The target was an ABM domain-containing protein.

Target sequence: MTAVQFVLIIHDVADYDAWKAVFDDAASLRRDAGELSYQVLCDDTDPNRVVHFSQWRSLAEARNFFESERLVEIRAHAGVESPAFLYLNQRASGDLRRSPTSLGVGAGRKQCAVEPGG

Starting minibinder: SEREREIARLSKRRRKNEAHLRLVRSIRSLAQEKLAELEDQDSPQAREYRQAISRQQQYERAAEEDQREVIRRLRELES

The two are predicted to dock like this:
């Protein structure tokens, strides 16, 4: 029914814990702009290479937030260089865990694999 | 030398504090603007903005105090 749309942001941070504290306090700003849920991920070999993967009400709202002059200025002022942004439409999702109680009848899952927050 | 290594550690800490302070101040300023725009200052949204602003102010004060100490120590080592 509702389109499932995501933003994926990859950027390097100087100090993860300092960045995360500010990221957490910006949650109200992002929610009010249209962010529904998020995951924060780190590269397994570089904990300061951070991925912010989020679900949004719409990509138009996400672009309006992240590409606003104010947010561009904040990132530049904070020393975040060359972030990579992907604005994404979900095309498919799935759960590949087996269900020991499901014996072939409707075994395929129809739920979205995207998790809120985290 | 030990003196040179300490100068390097303190210089790195100074730069990290500068970046952190810029980010914290920017987010706090934006949250303050959004809070001022809300019609209902008793709303759940307004309370959330005030809480975030308060935490950012705490981070600012801590980082400013640390930065003053870092700068003081660098001046001593470089004099």
């Amino acid at each position: 029914m509702t389109a499932v749309q995501f933003v994926l942001i990859i950027h390097d941070v100087a100090d993860y814990d300092a960045w995360k504290a500010v990221f957490d306090d910006a949650a109200s700003l992002r929610r009010d702009a249209g962010e529904l849920s998020y995951q924060v991920l780190c590269d397994d070999t570089d904990p300061n290479r951070v991925v912010h993967f989020s679900q949004w009400r719409s990509l138009a709202e996400a672009r309006n937030f992240f590409e606003s002059e104010r947010l561009v200025e904040i990132r530049a002022h904070a020393g975040v260089e060359s972030p990579a942004f992907l604005y994404l439409n979900q095309r498919a999702s799935g759960d590949l865990r087996r269900s020991p109680t499901s014996l072939g009848v409707g075994a395929g899952r129809k739920q979205c694999a995207v998790e809120p927050g985290g | 030398s030990e003196r040179e290594r300490e100068i390097a550690r303190l210089s790195k800490r100074r730069r990290k504090n500068e970046a952190h302070l810029r980010l914290v101040r920017s987010i706090r300023s934006l949250a303050q603007e959004k809070l001022a725009e809300l019609e209902d200052q008793d709303s759940p949204q307004a309370r959330e903005y005030r809480q975030a602003i308060s935490r950012q102010q705490q981070y600012e004060r801590a980082a400013e105090e640390d930065q003053r100490e870092v700068i003081r120590r660098l001046r001593e080592l470089e004099s």

All structures, and the effect of every mutation, were predicted by computation rather than measured.

The first design carried L30V and Q56V, and it probably ranked lower than the starting binder. L30, on the binder's first helix, had rested against target L29 and R70, while Q56, on the second helix, had hydrogen-bonded to target D25. Valine is shorter than either and has no side-chain group to make that bond. The variant could not be placed reliably on the target, so its own contacts were unknown.

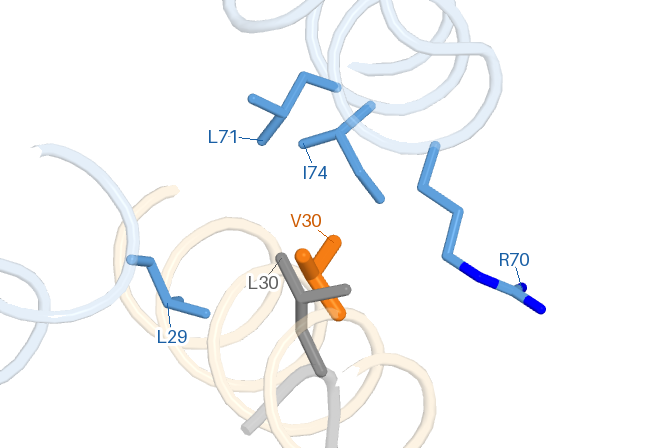
L30V near target L29, R70, L71 and I74, with the old side chain in gray, the new one in orange and the target's residues in blue. Each close-up shows one of several predicted models, with close polar atoms joined by dashes; the discussion ignores those that don't recur across predictions.

With I27K and E33A, the binder scored far below the start and had no dependable binding mode. Binder I27 had lain against the nonpolar target residues V22, A26 and I74, and binder E33 had formed a salt bridge with target R70. The pair presumably put a charge into a greasy patch while removing one that had a partner.

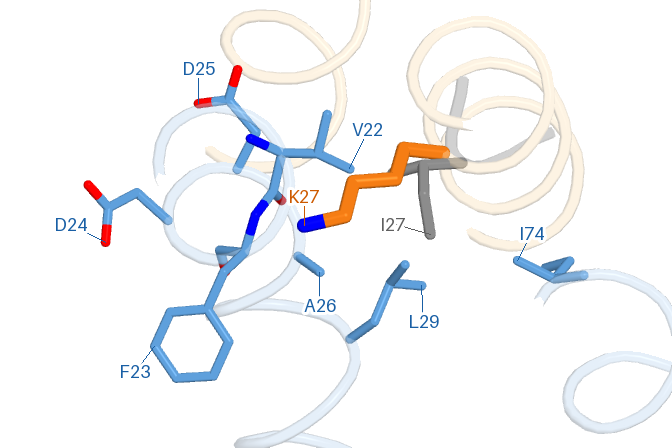
I27K, laid onto the earlier design's pose, with target V22, A26, L29 and I74.

Y49R and R55M, both on the second helix, were predicted to destabilize the complex greatly. Binder Y49 had covered target S28 and L29 and hydrogen-bonded to target D32, and binder R55 had paired with target D25. No trustworthy arrangement emerged, but arginine lacks the aromatic ring and methionine cannot make a salt bridge, so either could have contributed.

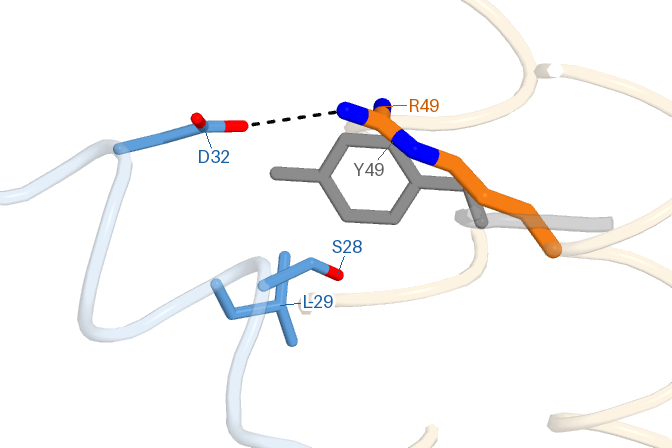
Y49R beside target S28, L29 and D32.

The design with L23V and K34G ranked lower than the start, and its position on the target was uncertain. Binder L23 had touched target V22 and A78, and binder K34 had leaned on target L29. Both mutations removed carbon from the contact face of the first helix, and glycine may also have loosened the helix itself.

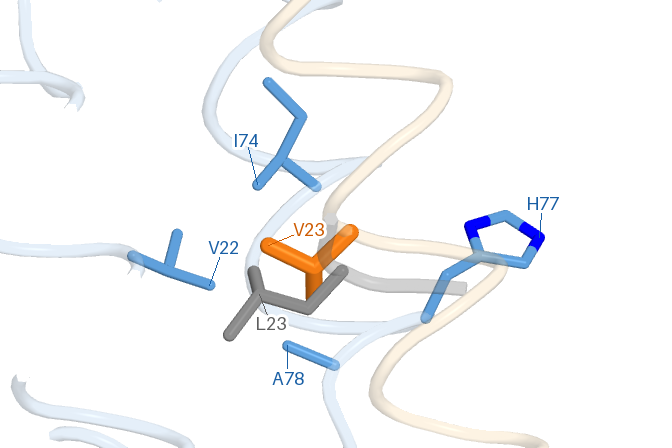
L23V with target V22, I74, H77 and A78.

A19Q and A52R together were expected to hurt. Binder A19, on the first helix, had only grazed target A78, whereas A52, on the second, had sat against target D25. Longer side chains may have been hard to accommodate where alanines had been, although the modelled complex was too uncertain to show a clash.

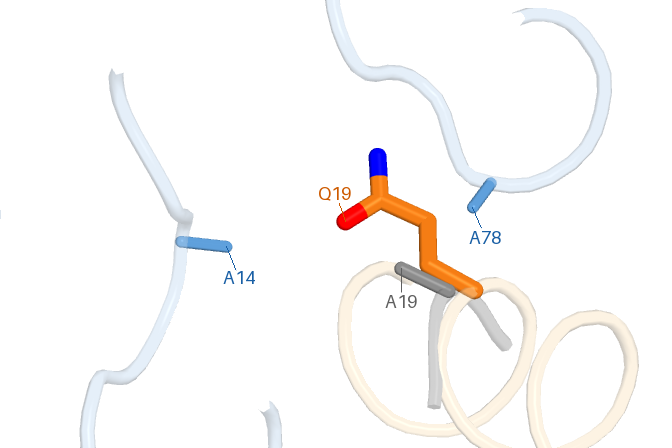
A19Q, superimposed on the earlier design's pose, near target A14 and A78.

Next came H20M with Y49L, which scored far below the start and left the docking unresolved. Binder H20 had contacted target A18. At binder position 49, leucine kept a nonpolar surface but gave up the ring and the hydroxyl that had reached target D32. That loss was a plausible cause, though it could not be separated from the effect of H20M.

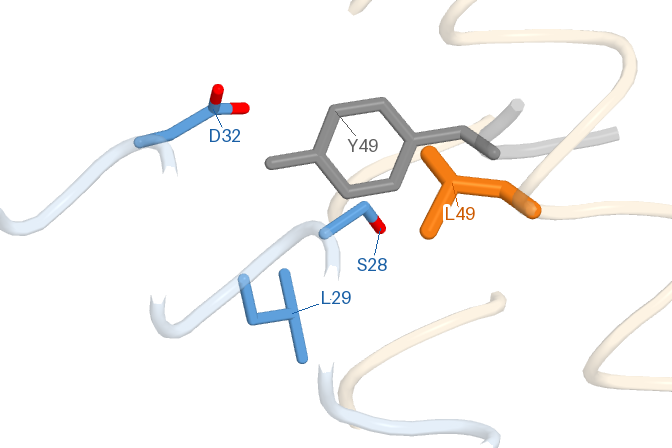
Y49L next to target S28, L29 and D32.

Combining K34L with Q56V gave a design that ranked far lower than the start, with no reliable placement. Leucine could in principle have taken over the lysine's contact with target L29, but valine could not replace the glutamine's hydrogen bond to target D25. Together with the more doubtful first result, this hinted that binder position 56 suited a polar side chain.

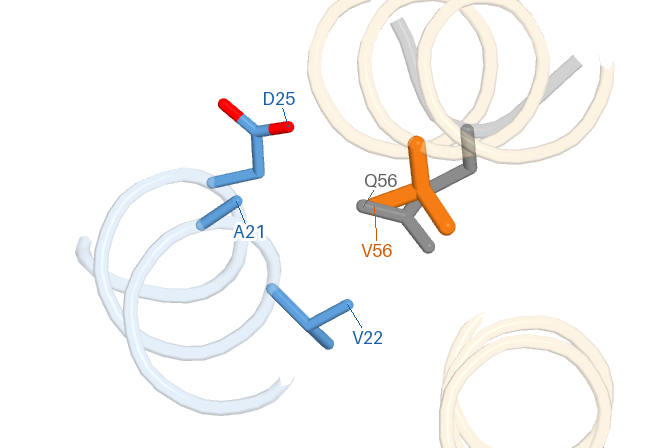
Q56V with target A21, V22 and D25.

K34L was then paired with Y59K, and this design ranked higher than the start. Binder L34 retained the contact with target L29. Where Y59 had touched only target A21, K59 lay along target A21 and V22 and formed a salt bridge with target D25. Lysine seemed well matched here, offering a hydrocarbon stem to the nonpolar residues and a positive tip to the acid.

Elsewhere, binder L23, L30 and A31 gained contacts with target W19, L71 and L29, respectively, while binder Q56 lost its packing against target D25 but kept the hydrogen bond. Neither mutation was tested alone, and both were carried forward in the best design so far.

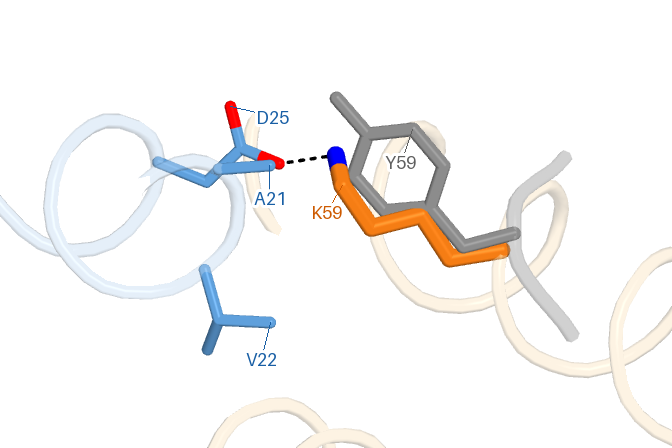
Y59K alongside target A21, V22 and D25.

Adding H20F and S29A was predicted to destabilize the complex relative to the best design so far. Binder F20 met target A18 as the histidine had, but binder A29 lost the serine's hydrogen bond to target R70 and found no steady partner. On the second helix, E48 and R55 lost packing against target S28 and D25, respectively, and Q56 traded its hydrogen bond to target D25 for simple contact. These distant changes suggested a small shift of the whole binder.

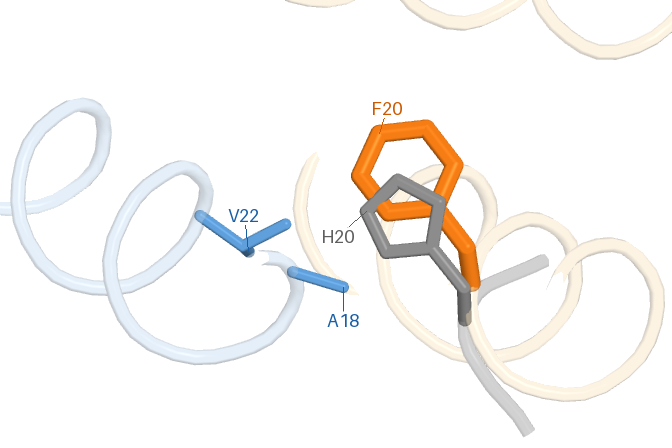
H20F near target A18 and V22.

R22Q with Q45Y scored far below the best design so far and yielded no credible complex. Binder R22, on the first helix, had rested on target A78 and hydrogen-bonded to its backbone, which the shorter glutamine may have been unable to reach. Binder Q45, on the second helix, had only brushed target R31 and D32, so its contacts said little about the effect of a tyrosine there.

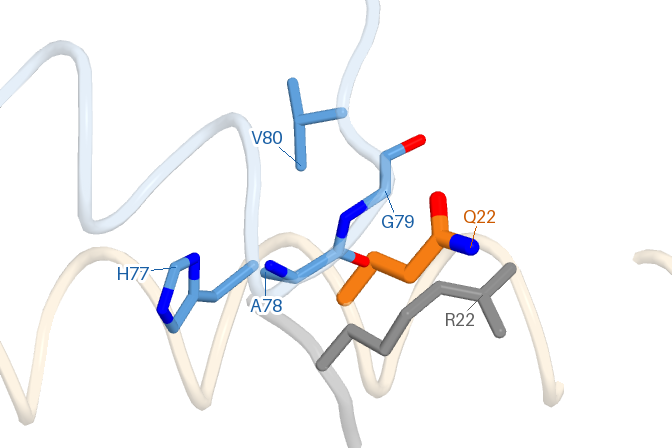
R22Q with target H77, A78, G79 and V80.

The design carrying S29A and A52T ranked far higher than the best design so far, and both mutations were kept. Binder A29 lay against target R70 in place of the serine's hydrogen bond. Binder A52 had scarcely reached target D25, whereas T52 hydrogen-bonded to that residue's backbone. A short side chain with a hydroxyl suits a spot where two helices pass closely. Since S29A had also appeared in a lower-ranking design, threonine was the likelier source of the gain, though it was not tested alone.

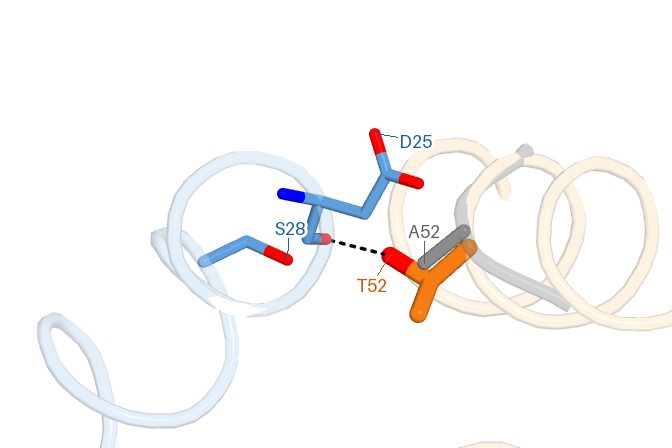
A52T beside target D25 and S28.

A29V and E48D left the ranking essentially unchanged and were not retained. Binder V29 had no steady contact, where alanine had touched target R70. On the second helix, D48 preserved the glutamate's contact with target S28 and its salt bridge to target R31, without the close approach to the like-charged target D32. Binder K16 also gained a contact with target D15. Either acid appeared acceptable at position 48.

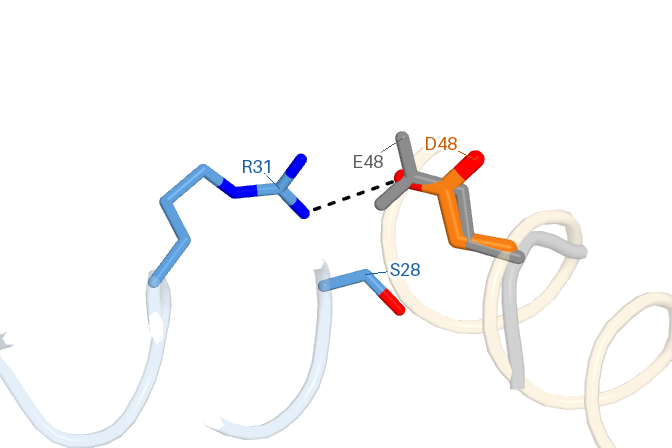
E48D with target S28 and R31.

S26V and I27V, neighbors on the first helix, were expected to help, and they became part of the best design so far. Binder S26 had touched target I74, and V26 reached both I74 and V80 of the target. Binder V27 held the isoleucine's contact with target V22. Binder R22 gained target G79 and V80, and binder K16 gained target D15, while binder A29 left target R70. Replacing a hydroxyl with a branched nonpolar group plausibly covered this hydrophobic patch better, and trimming position 27 may have made room.

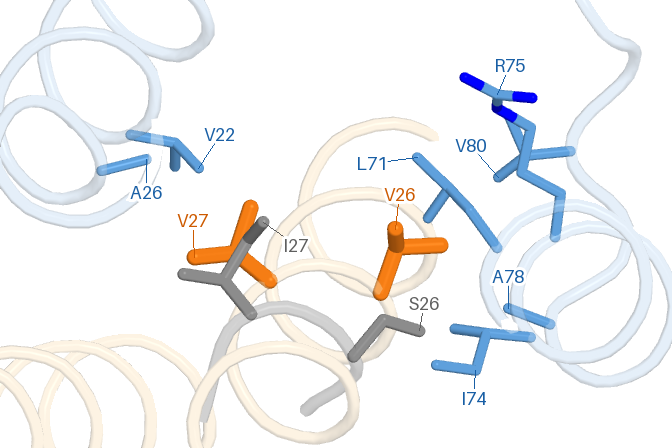
S26V and I27V among target V22, A26, L71, I74 and V80.

With Y49W and T52R, the design fell far below the best design so far and could not be docked with any certainty. The mutations removed the two binder hydroxyls that had bonded to target D32 and to the backbone of target D25. Tryptophan and arginine can also donate hydrogen bonds, but their bulk and geometry may not have fitted these sites.

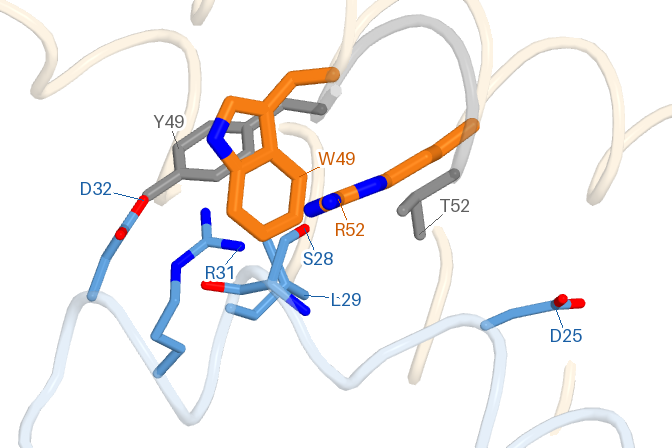
Y49W and T52R, overlaid on the earlier design's pose, with target D25, S28, L29, R31 and D32.

The pair E48F and Y49I ranked lower than the best design so far. Binder F48 still touched target S28 but had no salt bridge to target R31. Binder I49 kept only target L29, losing target S28 and D32, and binder L30 also lost contact with target L29. Purely nonpolar side chains seemed a poor match for this charged edge of the site.

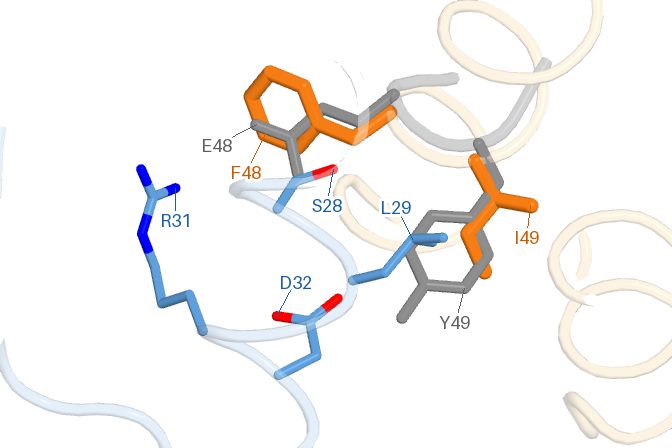
Y49I and E48F near target S28, L29, R31 and D32.

V26K and V27K were predicted to destabilize the complex severely, and no well-defined binding mode remained. The two binder valines had covered target V22, I74 and V80. Lysines there would probably have had to shed water without finding a compensating charge, a reading consistent with the earlier design containing I27K.

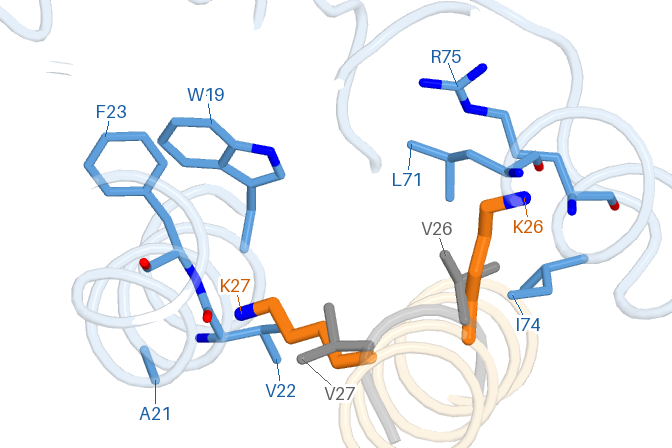
V26K and V27K, laid onto the earlier design's pose, with target W19, V22, L71 and I74.

A design with Y49Q and Q56Y ranked far lower than the best design so far, and its contacts could not be established. The exchange removed the binder's ring from target S28, L29 and D32 and put a ring where glutamine had hydrogen-bonded to target D25. Both new residues can form hydrogen bonds, which suggested that reach and shape mattered as well as polarity.

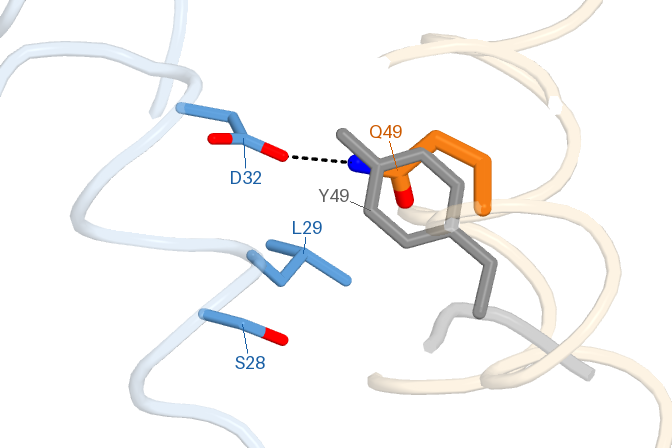
Y49Q beside target S28, L29 and D32.

A29L and E48A scored about level with the best design so far and were not carried forward. The binder's new leucine touched target I74, as alanine had, and binder V27 gained target A26. Binder A48 only skimmed target S28, having lost both the salt bridge to target R31 and the unfavorable proximity to target D32. Those two effects may have offset each other.

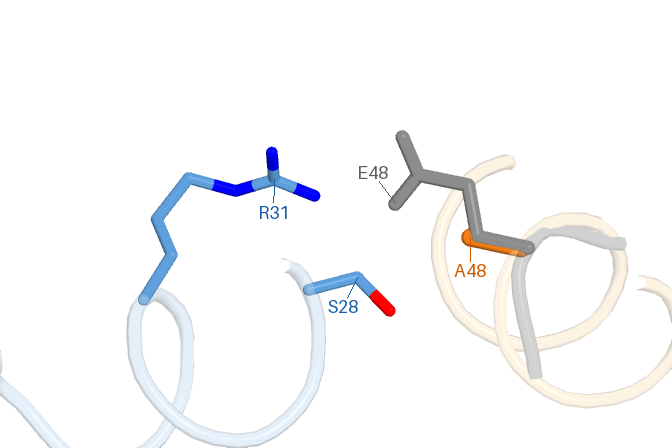
E48A near target S28 and R31.

V26S and T52A restored two starting residues, and the design scored far below the best design so far. Binder S26 kept target I74 but lost target V80, and binder A52 could not hydrogen-bond to the backbone of target D25. Binder R22 also lost target G79 and V80, and binder A29 lost target I74. The reversal supported the value of V26 and T52 as a pair without dividing the credit between them.

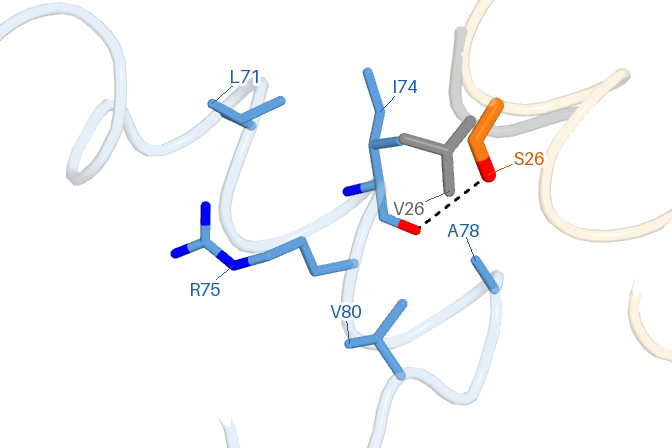
V26S with target L71, I74, R75, A78 and V80.

The best design overall carried S26V, I27V, S29A, K34L, A52T and Y59K. It ranked far higher than the start, and its interface was predicted with confidence.

Final sequence: SEREREIARLSKRRRKNEAHLRLVRVVRALAQELLAELEDQDSPQAREYRQTISRQQQKERAAEEDQREVIRRLRELES

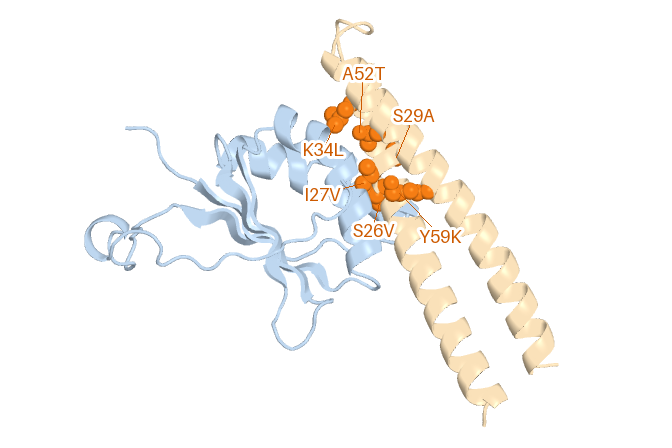
The whole final complex, with the target in pale blue, the binder in pale orange and the side chains that differ from the start as orange spheres.

Against this target, the predictions favored a nonpolar face on the binder's first helix. Binder L23, V26, V27, L30 and L34 together covered target W19, V22, L29, F65, I74 and V80. Around them, binder H20 met target A18, binder R22 lay along target A78 to V80, and binder E33 and E37 paired with target R70.

On the second helix, the predictions favored well-placed polar groups. Target D25 was the focus, engaged by a small hydroxyl-bearing residue at binder position 52, a glutamine at 56 and a lysine at 59, with binder R55 resting alongside. Tyrosine appeared to suit binder position 49, with its ring on target S28 and L29 and its hydroxyl at target D32. Every design that replaced it ranked lower, although each also carried another mutation. Binder positions 29 and 48 were more forgiving, the former accepting alanine, valine or leucine and the latter either acid or alanine.

As far as paired mutations could show, the predictions disfavored lysine at binder positions 26 and 27, arginine at 52, replacement of the glutamine at 56, and shortening of the side chains at 22 and 23.